# Refining a Helical Minibinder Against a Thalassomonas PEP-CTERM Protein

The target was a PEP-CTERM sorting domain-containing protein from Thalassomonas, and the starting design was a 70-residue minibinder.

Target sequence: MRNFLILLAFLTGFNAHAGLIDIDLSAGQVLPGETLDITVTARDFGEFDYFDLDFTFDTTIFALDLGSIVTDLDPFGFVTSQTATGLAISFIDFAANSGDFLLAGFTLTALSPGSSSFTFQPDGSFYAPGNPTPLAGIDLSATASAQVLAQVPEPAGSALLLLSLAGLAFSRRVKR

Starting binder sequence: SDDSERNREQMAEIMIEYAEDIKEELEENPDADDDERREIAESLLKLLKTTPVSREERRLVFAIIHALAN

In silico complex, binder last:
Amino acid sequence: MRNFLILLAFLTGFNAHAGLIDIDLSAGQVLPGETLDITVTARDFGEFDYFDLDFTFDTTIFALDLGSIVTDLDPFGFVTSQTATGLAISFIDFAANSGDFLLAGFTLTALSPGSSSFTFQPDGSFYAPGNPTPLAGIDLSATASAQVLAQVPEPAGSALLLLSLAGLAFSRRVKR
Amino acid sequence: SDDSERNREQMAEIMIEYAEDIKEELEENPDADDDERREIAESLLKLLKTTPVSREERRLVFAIIHALAN
């Protein structure tokens, strides 16, 4: 009976996620020159002391503010670099981390009209202390999208409507 | 291009060899101070962060450095 319980726990472990990453955006649509805040949150992580991740977005549509990057992870181990396709994030620490934490928060500036997705490359990996095999079951499938709108000129009709209302108000004053 | 790749590979080999040599020296002295081991590991990690190596190479070197700290 004990061996069956150990086997059952082992089998259920194979189907569980070891960690999940969420991507949250402050808005779905912005104008050129406006900012978009991105929050990357880790949940239910097992122990790890090392990872490499590539975060991808269209760098012709959004520009990263490198100085805006924040994390819950120890700054000693936290390394970021801007790439042609987005942002590379790495972490190396002698003490293990686990659980729920802010992996990275940062700000983008909208450059040009267009649509961008926000995704992690699937070859990203996390490693437990002393284990050369990547953590199994990490879910990097989160995705988000945002659009930079073309600036729309104020409609001439709105201006004409306002002038028409002002004219009507003036006319009523004069005519009784 | 070819020269850049060869130089990067040479730096990675030197870094790996250096970290392995230090690990072997500390293993031959099992009474080495835990604080000293951690200070050496931290210095090597700072060097690794500035060394132009691939992600695979960095992971391999980190495994050696991590073993020094533990």

The site on the target consisted mostly of strands, with adjoining loops and a helical segment. It offered acidic side chains (Asp49, Asp52, Asp54, Asp123) alongside aromatic and aliphatic ones (Tyr50, Phe76, Val79, Ile92, Phe94, Tyr127).

Every structure and binding outcome described here was computed, and none was measured. Each step applied one or more swaps to the best design so far, called the reference. The first reference was the starting binder, which could not be placed reliably on the target.

## Step 1: R38E+L45D

The R38E+L45D variant was predicted to bind the target worse. Both swaps put acids on binder helix 2, one replacing a positive side chain and the other a hydrophobic one. Neither design had a dependable pose, so contacts could not explain the result, although extra negative charge plausibly suited an acidic site poorly. The swaps were dropped.

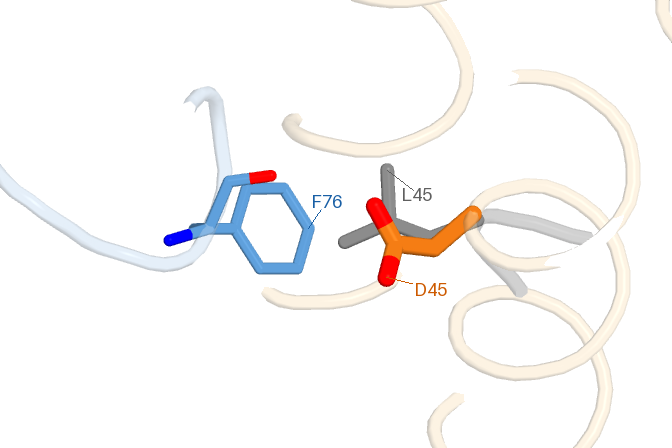
L45D near target Phe76, with the binders superimposed, the old side chain in gray, the new one in orange and the target in blue. These views use one predicted model apiece and draw its polar contacts as dashes; some don't hold up in repeat predictions, and the text doesn't count them.

## Step 2: R38K+R59K

The complex with the R38K+R59K variant was predicted to hold about as tightly as that of the reference. These swaps, in binder helices 2 and 3, preserved positive charge while exchanging guanidinium groups for amines. The pose remained uncertain, and the starting design stayed as the reference.

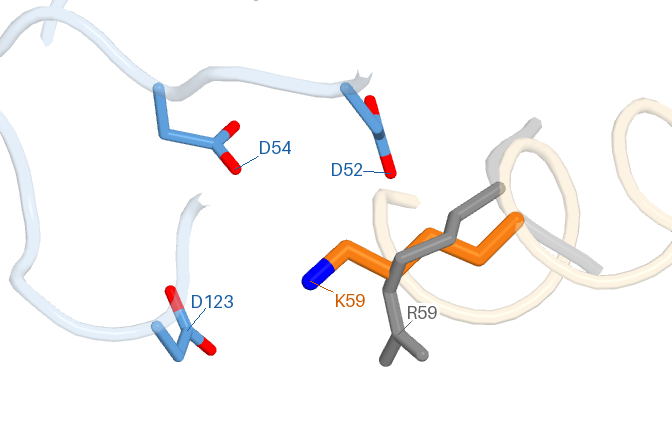
R59K near target Asp52, Asp54 and Asp123, with the binders superimposed.

## Step 3: L45I+H66R

Compared with the reference, the binder carrying L45I+H66R showed a large gain in predicted affinity. A well-defined pose emerged, in which Ile45 of binder helix 2 rested against target Phe76 and Ile92. On helix 3, Arg66 formed a salt bridge with target Asp49, lay against Tyr50, Ile92 and Tyr127, and hydrogen-bonded to the target backbone at Ala128 and Asn131.

Arginine suits such mixed surroundings because its flat, charged tip can lie against rings while donating hydrogen bonds. This step alone could not divide the credit between the swaps, and both were carried forward.

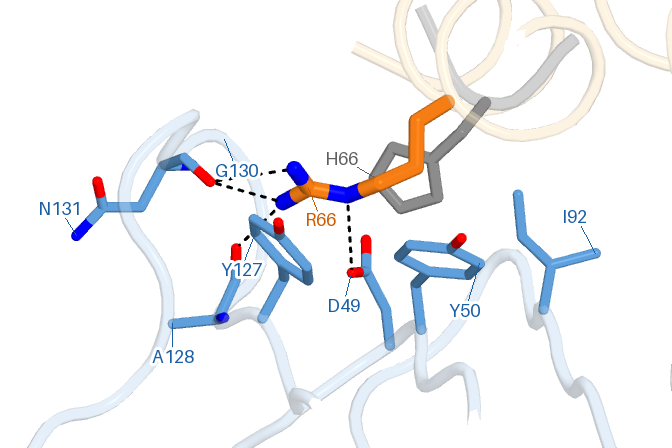
H66R among target Asp49, Tyr50, Ile92, Tyr127, Ala128 and Asn131, with the binders superimposed.

## Step 4: R58P+R59H

The next model carried R58P+R59H, which appeared to impair binding severely. In the reference, binder Arg58 paired with target Asp52 and Asp54 and hydrogen-bonded to Ser90, while binder Arg59 engaged target Asp52 and Asp123. The variant had no reliable pose. Removing charges that faced this acidic cluster probably hurt, and proline may also have distorted helix 3. Neither swap was kept.

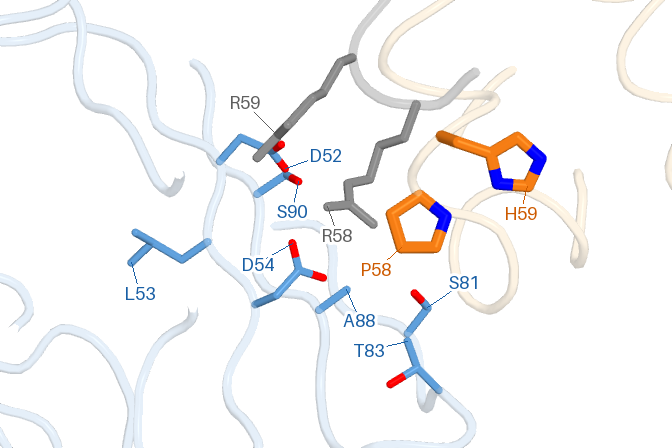
R58P+R59H near target Asp52, Asp54 and Ser90, with the binders superimposed.

## Step 5: D34P

For D34P, the prediction flagged a possible affinity gain. Binder position 34 made no lasting contact with the target as either aspartate or proline, so the interface offered no explanation. Proline is often comfortable at the beginning of a helix and may have steadied helix 2; the swap also removed a negative charge. Pro34 joined the reference.

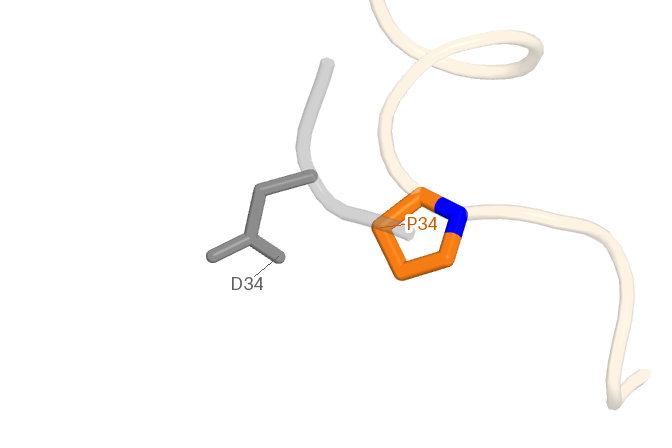
D34P, with no target residue near enough to be drawn.

## Step 6: R66M

Incorporating R66M was predicted to reduce affinity sharply. Binder Met66 still touched target Tyr50 and Ile92, but gave up the Asp49 salt bridge, the Tyr127 contact and the backbone hydrogen bonds. A new hydrogen bond from binder Arg59 to the backbone of target Asp123 did not compensate. A long hydrophobic side chain was apparently not enough here, and Arg66 stayed.

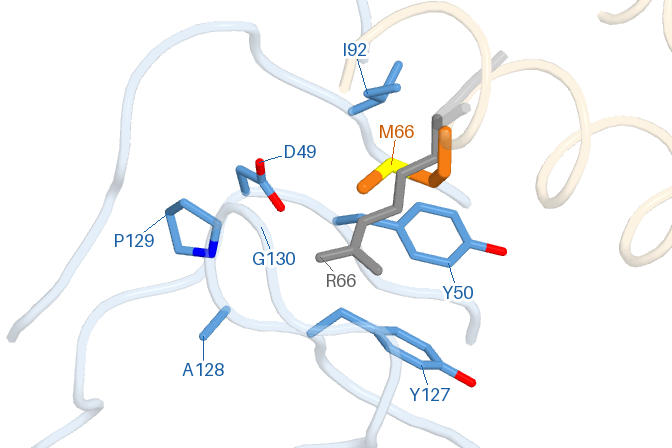
R66M among target Asp49, Tyr50, Ile92, Tyr127 and Ala128.

## Step 7: E42K+R66K

The E42K+R66K variant was predicted to bind far worse. Binder Lys42 lay against target Phe76 and Phe94, as the glutamate had. Binder Lys66 retained contact with target Tyr50 and Tyr127 but lost Ile92, the Asp49 salt bridge and the backbone hydrogen bonds. Nearby, binder Asn70 gained a hydrogen bond to the backbone of target Gly130.

These changes suggested that charge alone could not replace arginine, although the charge reversal at position 42 may have contributed. Both swaps were discarded.

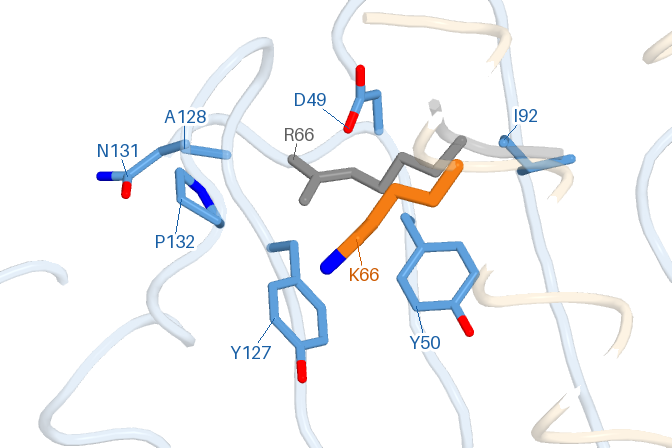
R66K among target Asp49, Tyr50, Ile92, Tyr127, Ala128 and Asn131.

## Step 8: I45M

The modelled complex with the I45M variant held much less tightly than that of the reference. Binder Met45 kept its neighbours, target Phe76 and Ile92, and added Gly77, while binder Phe62 gained contact with target Phe91. The contacts alone therefore did not explain the loss. Isoleucine's compact, branched shape may have fitted better than the longer, more flexible methionine. Ile45 was retained.

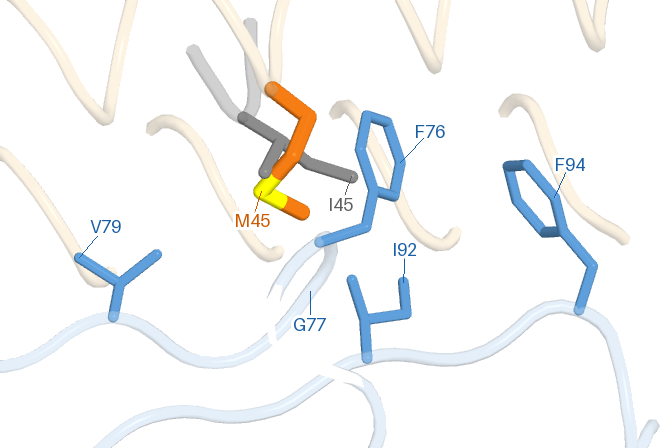
I45M beside target Phe76, Gly77, Val79, Ile92 and Phe94.

## Step 9: R66V

Relative to the reference, the binder carrying R66V showed a large loss of predicted affinity. Of arginine's partners on the target, valine kept only Tyr50, though binder Phe62 again picked up target Phe91. Valine is short and, like methionine, cannot donate side-chain hydrogen bonds. The result supported a need for both reach and a polar tip, and the swap was rejected.

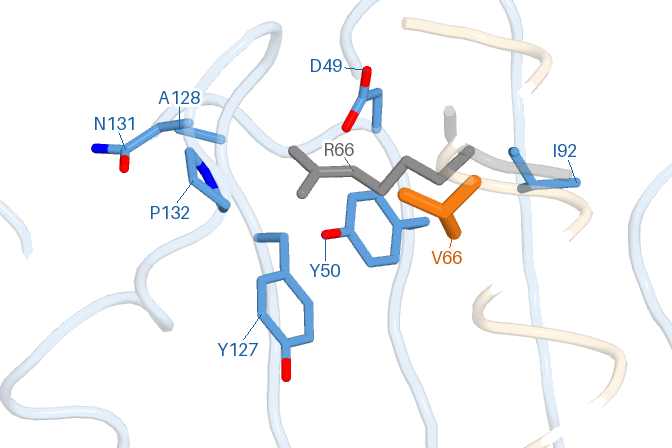
R66V among target Asp49, Tyr50, Ile92, Tyr127, Ala128 and Asn131.

## Step 10: A69K

When A69K was modelled, it appeared to enhance binding. Ala69, at the end of binder helix 3, had touched only target Phe94. Lysine kept that contact, reached target Ile92, formed a salt bridge with Asp49 and hydrogen-bonded to the backbone of Asp93. Its hydrocarbon stem and charged tip seemed well matched to a hydrophobic patch bordered by an acid.

In exchange, binder Arg66 relinquished target Asp49, Ile92 and Ala128. A new side chain can thus take over a neighbour's partners and still bring a net predicted benefit. Lys69 was carried forward.

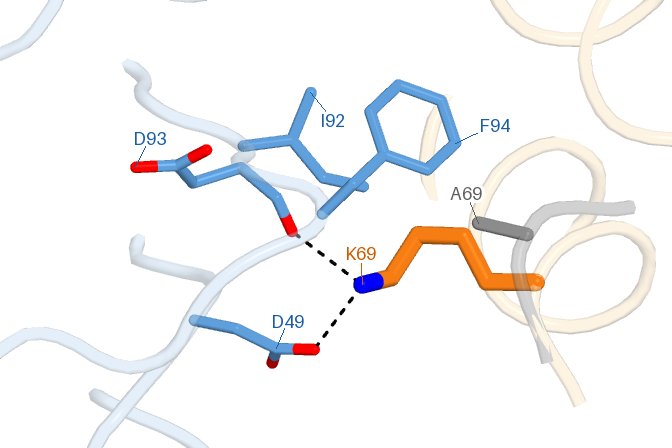
A69K beside target Asp49, Ile92, Asp93 and Phe94.

## Step 11: K46E

For K46E, the prediction pointed to little or no change in affinity. Both lysine and glutamate at this position on binder helix 2 leaned against target Phe76. The contact probably relied on the methylene groups common to both, leaving the charge unimportant. The reference kept Lys46.

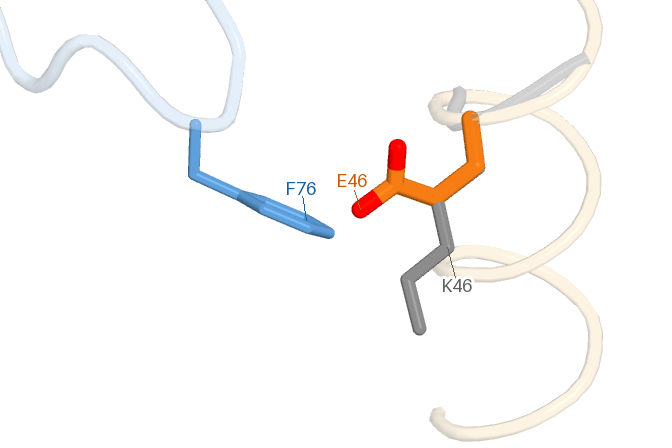
K46E beside target Phe76.

## Step 12: R58Q

Introducing R58Q reduced the computed affinity. Binder Arg58 had formed salt bridges with target Asp52 and Asp54 and a hydrogen bond with Ser90, whereas the shorter, neutral glutamine only grazed target Val79, Ser81 and Ser90.

Binder Arg55 picked up target Asp52 and Ala88, but lost its packing against Asp54 and its hydrogen bond to Gln121. Binder Lys49 also lost contact with target Val79. A neighbouring arginine apparently could not make up for the missing charge, and Arg58 stayed.

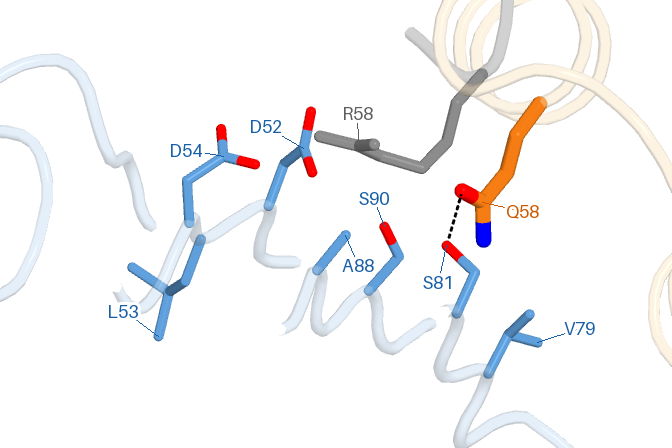
R58Q near target Asp52, Asp54, Val79, Ser81 and Ser90.

## Step 13: L44F

The L44F variant was predicted to bind about as well as the reference. Although adjacent to Ile45 in binder helix 2, position 44 made no persistent target contact with either side chain. Consecutive helical residues point roughly 100 degrees apart, which may explain why extra bulk was tolerated here. The swap was not adopted.

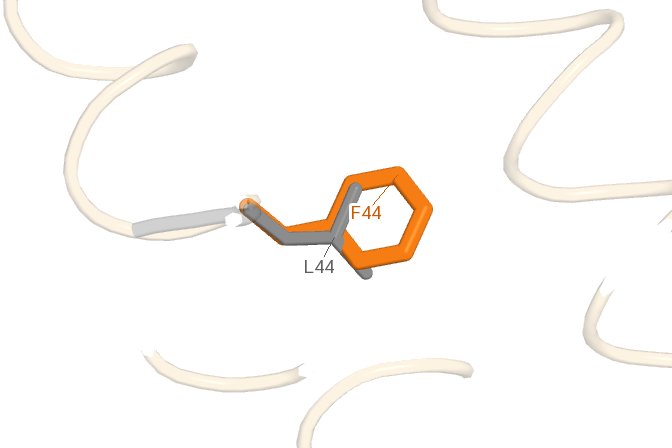
L44F, with no target residue near enough to be drawn.

## Step 14: I45Y

The complex with the I45Y variant was predicted to be much weaker than that of the reference. Binder Tyr45 still met target Phe76 and Ile92, and added contact with Phe94 and a hydrogen bond to the Ile92 backbone, but the pose shifted. Binder Glu42 and Lys46 left target Phe76, and binder Lys49 lost its hydrogen bond to the backbone of target Pro75.

New contacts from binder Arg38, Leu48 and Phe62 to target Asp49, Phe76 and Gly77, respectively, did not offset this. The ring was probably too large for the space isoleucine filled, and the reference stood.

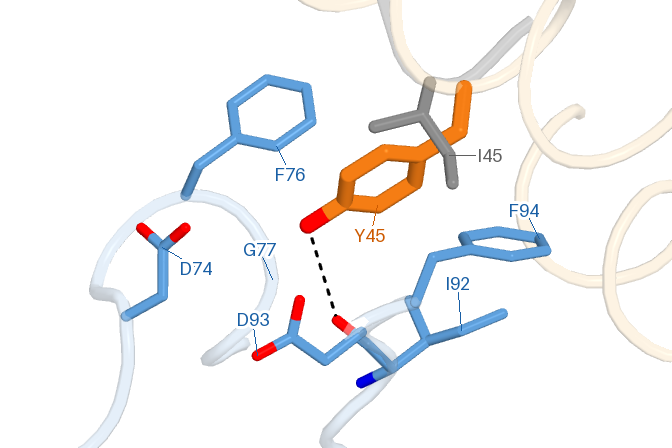
I45Y near target Phe76, Gly77, Ile92 and Phe94, with the binders superimposed.

## Step 15: L48Y+F62Y

Against the reference, the binder carrying L48Y+F62Y showed a steep fall in predicted affinity. Binder Leu48 had only brushed target Val79, whereas Tyr48 pressed against it and hydrogen-bonded to Ser90. On helix 3, binder Tyr62 kept target Tyr50 and Ser90 but traded Val79 and Ile92 for Phe91.

Binder Arg58 lost its hydrogen bond to target Ser90, and binder Arg59 lost its packing against target Asp52 and its salt bridge with Asp54. The tyrosines may have crowded the middle of the interface, though neither could be blamed individually. Both were dropped.

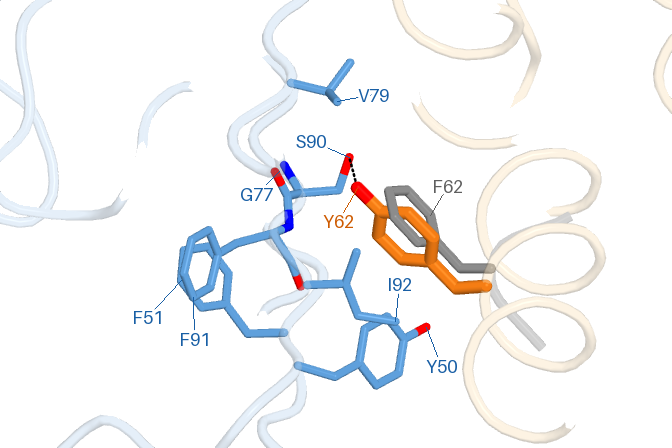
F62Y among target Tyr50, Val79, Ser90, Phe91 and Ile92.

## Step 16: R38Y+K49F+R55N+R58H

This model combined R38Y+K49F+R55N+R58H, which appeared to weaken binding greatly. In the reference, binder Arg38 touched target Phe94, and binder Lys49 lay against target Phe76 and Val79 while hydrogen-bonding to the backbone of Pro75 and Phe76. Binder Arg55 and Arg58 engaged the acidic cluster.

The variant could not be placed with confidence. Stripping so much positive charge from the binding face was a likely cause, but the individual effects were inseparable. None of the swaps was kept.

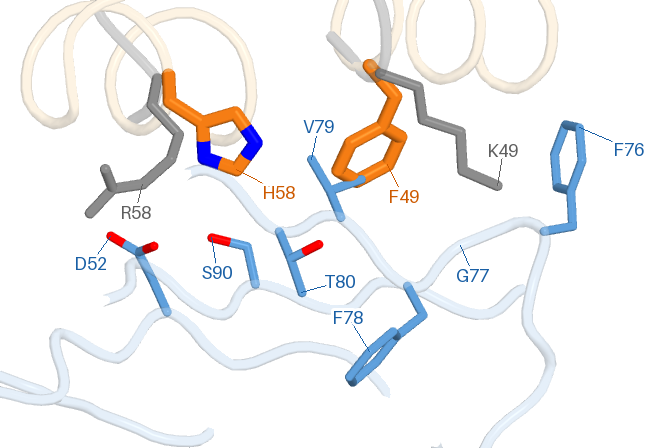
K49F+R58H near target Asp52, Phe76, Val79 and Ser90, with the binders superimposed.

## Step 17: A41G+I45L+F62Y+R66K

For A41G+I45L+F62Y+R66K, the prediction signalled a large affinity loss. In the reference, binder Ala41 touched target Phe94, binder Ile45 and Phe62 shared target Ile92, and binder Arg66 lay against target Tyr50 and Tyr127. Each swap looked conservative, yet together they left no dependable pose. Small mismatches in shape may have accumulated, and glycine may have loosened helix 2. The reference was unchanged.

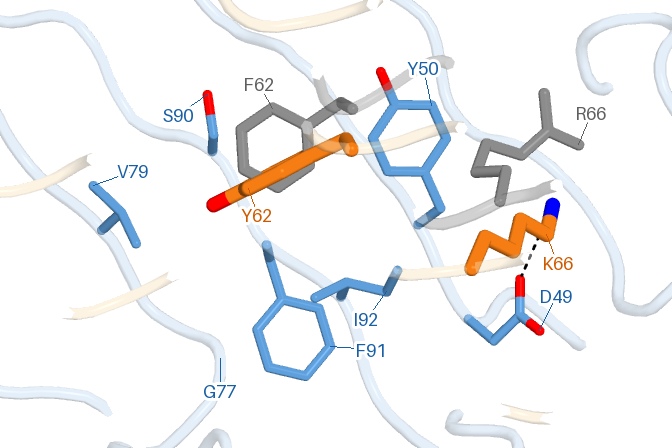
F62Y+R66K near target Asp49, Tyr50, Val79, Ser90 and Ile92.

## Step 18: M15F+S43E+K46E+N70Q

Incorporating M15F+S43E+K46E+N70Q was predicted to boost affinity. Binder positions 15, in helix 1, and 43, in helix 2, had no stable target contact before or after. Binder Glu46 rested on target Phe76 as lysine had, and the binder's terminal Gln70 skimmed target Gly130 as asparagine had.

The contacts did not explain the gain. K46E alone had been neutral in step 11, so the other swaps or their combination were presumably responsible, perhaps through the binder's own fold. All four were kept.

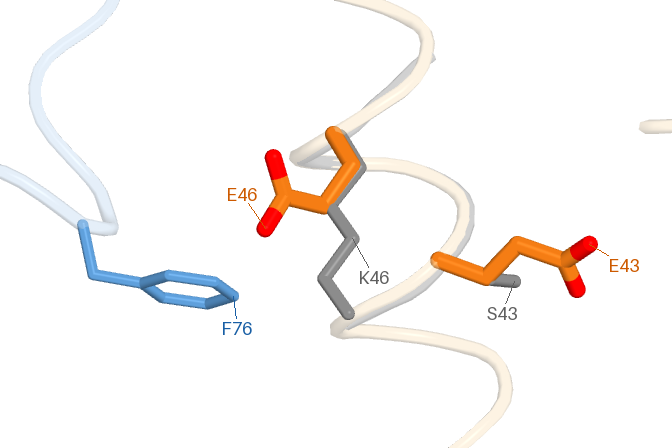
K46E+S43E, shown with target Phe76.

## The resulting design

The step 18 variant was the best overall, with a confidently modelled interface and far better predicted binding than the start. It carried M15F+D34P+S43E+L45I+K46E+H66R+A69K+N70Q.

Final binder sequence: SDDSERNREQMAEIFIEYAEDIKEELEENPDADPDERREIAEELIELLKTTPVSREERRLVFAIIRALKQ

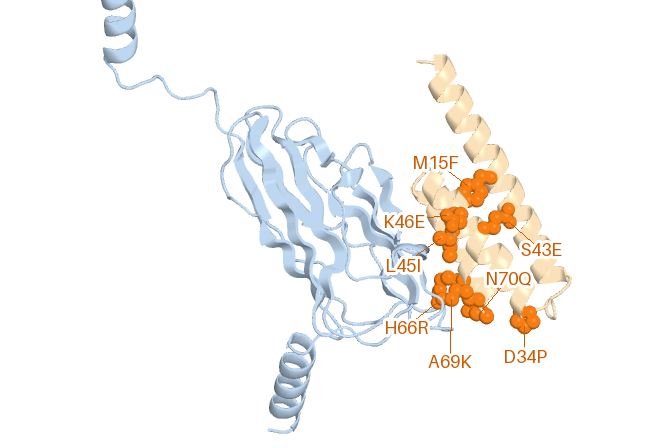
The whole final complex, with the target in pale blue, the binder in pale orange and side chains that differ from the start as orange spheres.

## What this target wants from a binder

The predictions favored a pair of helices presenting closely fitted hydrophobic side chains bordered by long, positive ones. On binder helix 2, Ile45 against target Phe76 and Ile92 was strongly preferred to methionine or tyrosine. Binder Arg38, Ala41, Glu42 and Lys49 extended the coverage of target Phe76 and Phe94, while binder position 46 accepted either charge.

On helix 3, the favored designs set binder Arg55, Arg58 and Arg59 against the cluster of target Asp52, Asp54 and Asp123, with Arg58 the only one tested alone. Binder Phe62 and Ile65 covered the surface around target Ile92. Binder position 66 did best with arginine, which combined packing on target Tyr50 and Tyr127 with backbone hydrogen bonding, and position 69 benefited from a lysine reaching target Asp49.

The predictions argued against removing positive charge opposite the acidic cluster, replacing binder Arg66, enlarging binder Ile45, or placing tyrosines together at binder positions 48 and 62. At this site, they favored preserving the close fit over simply adding contacts.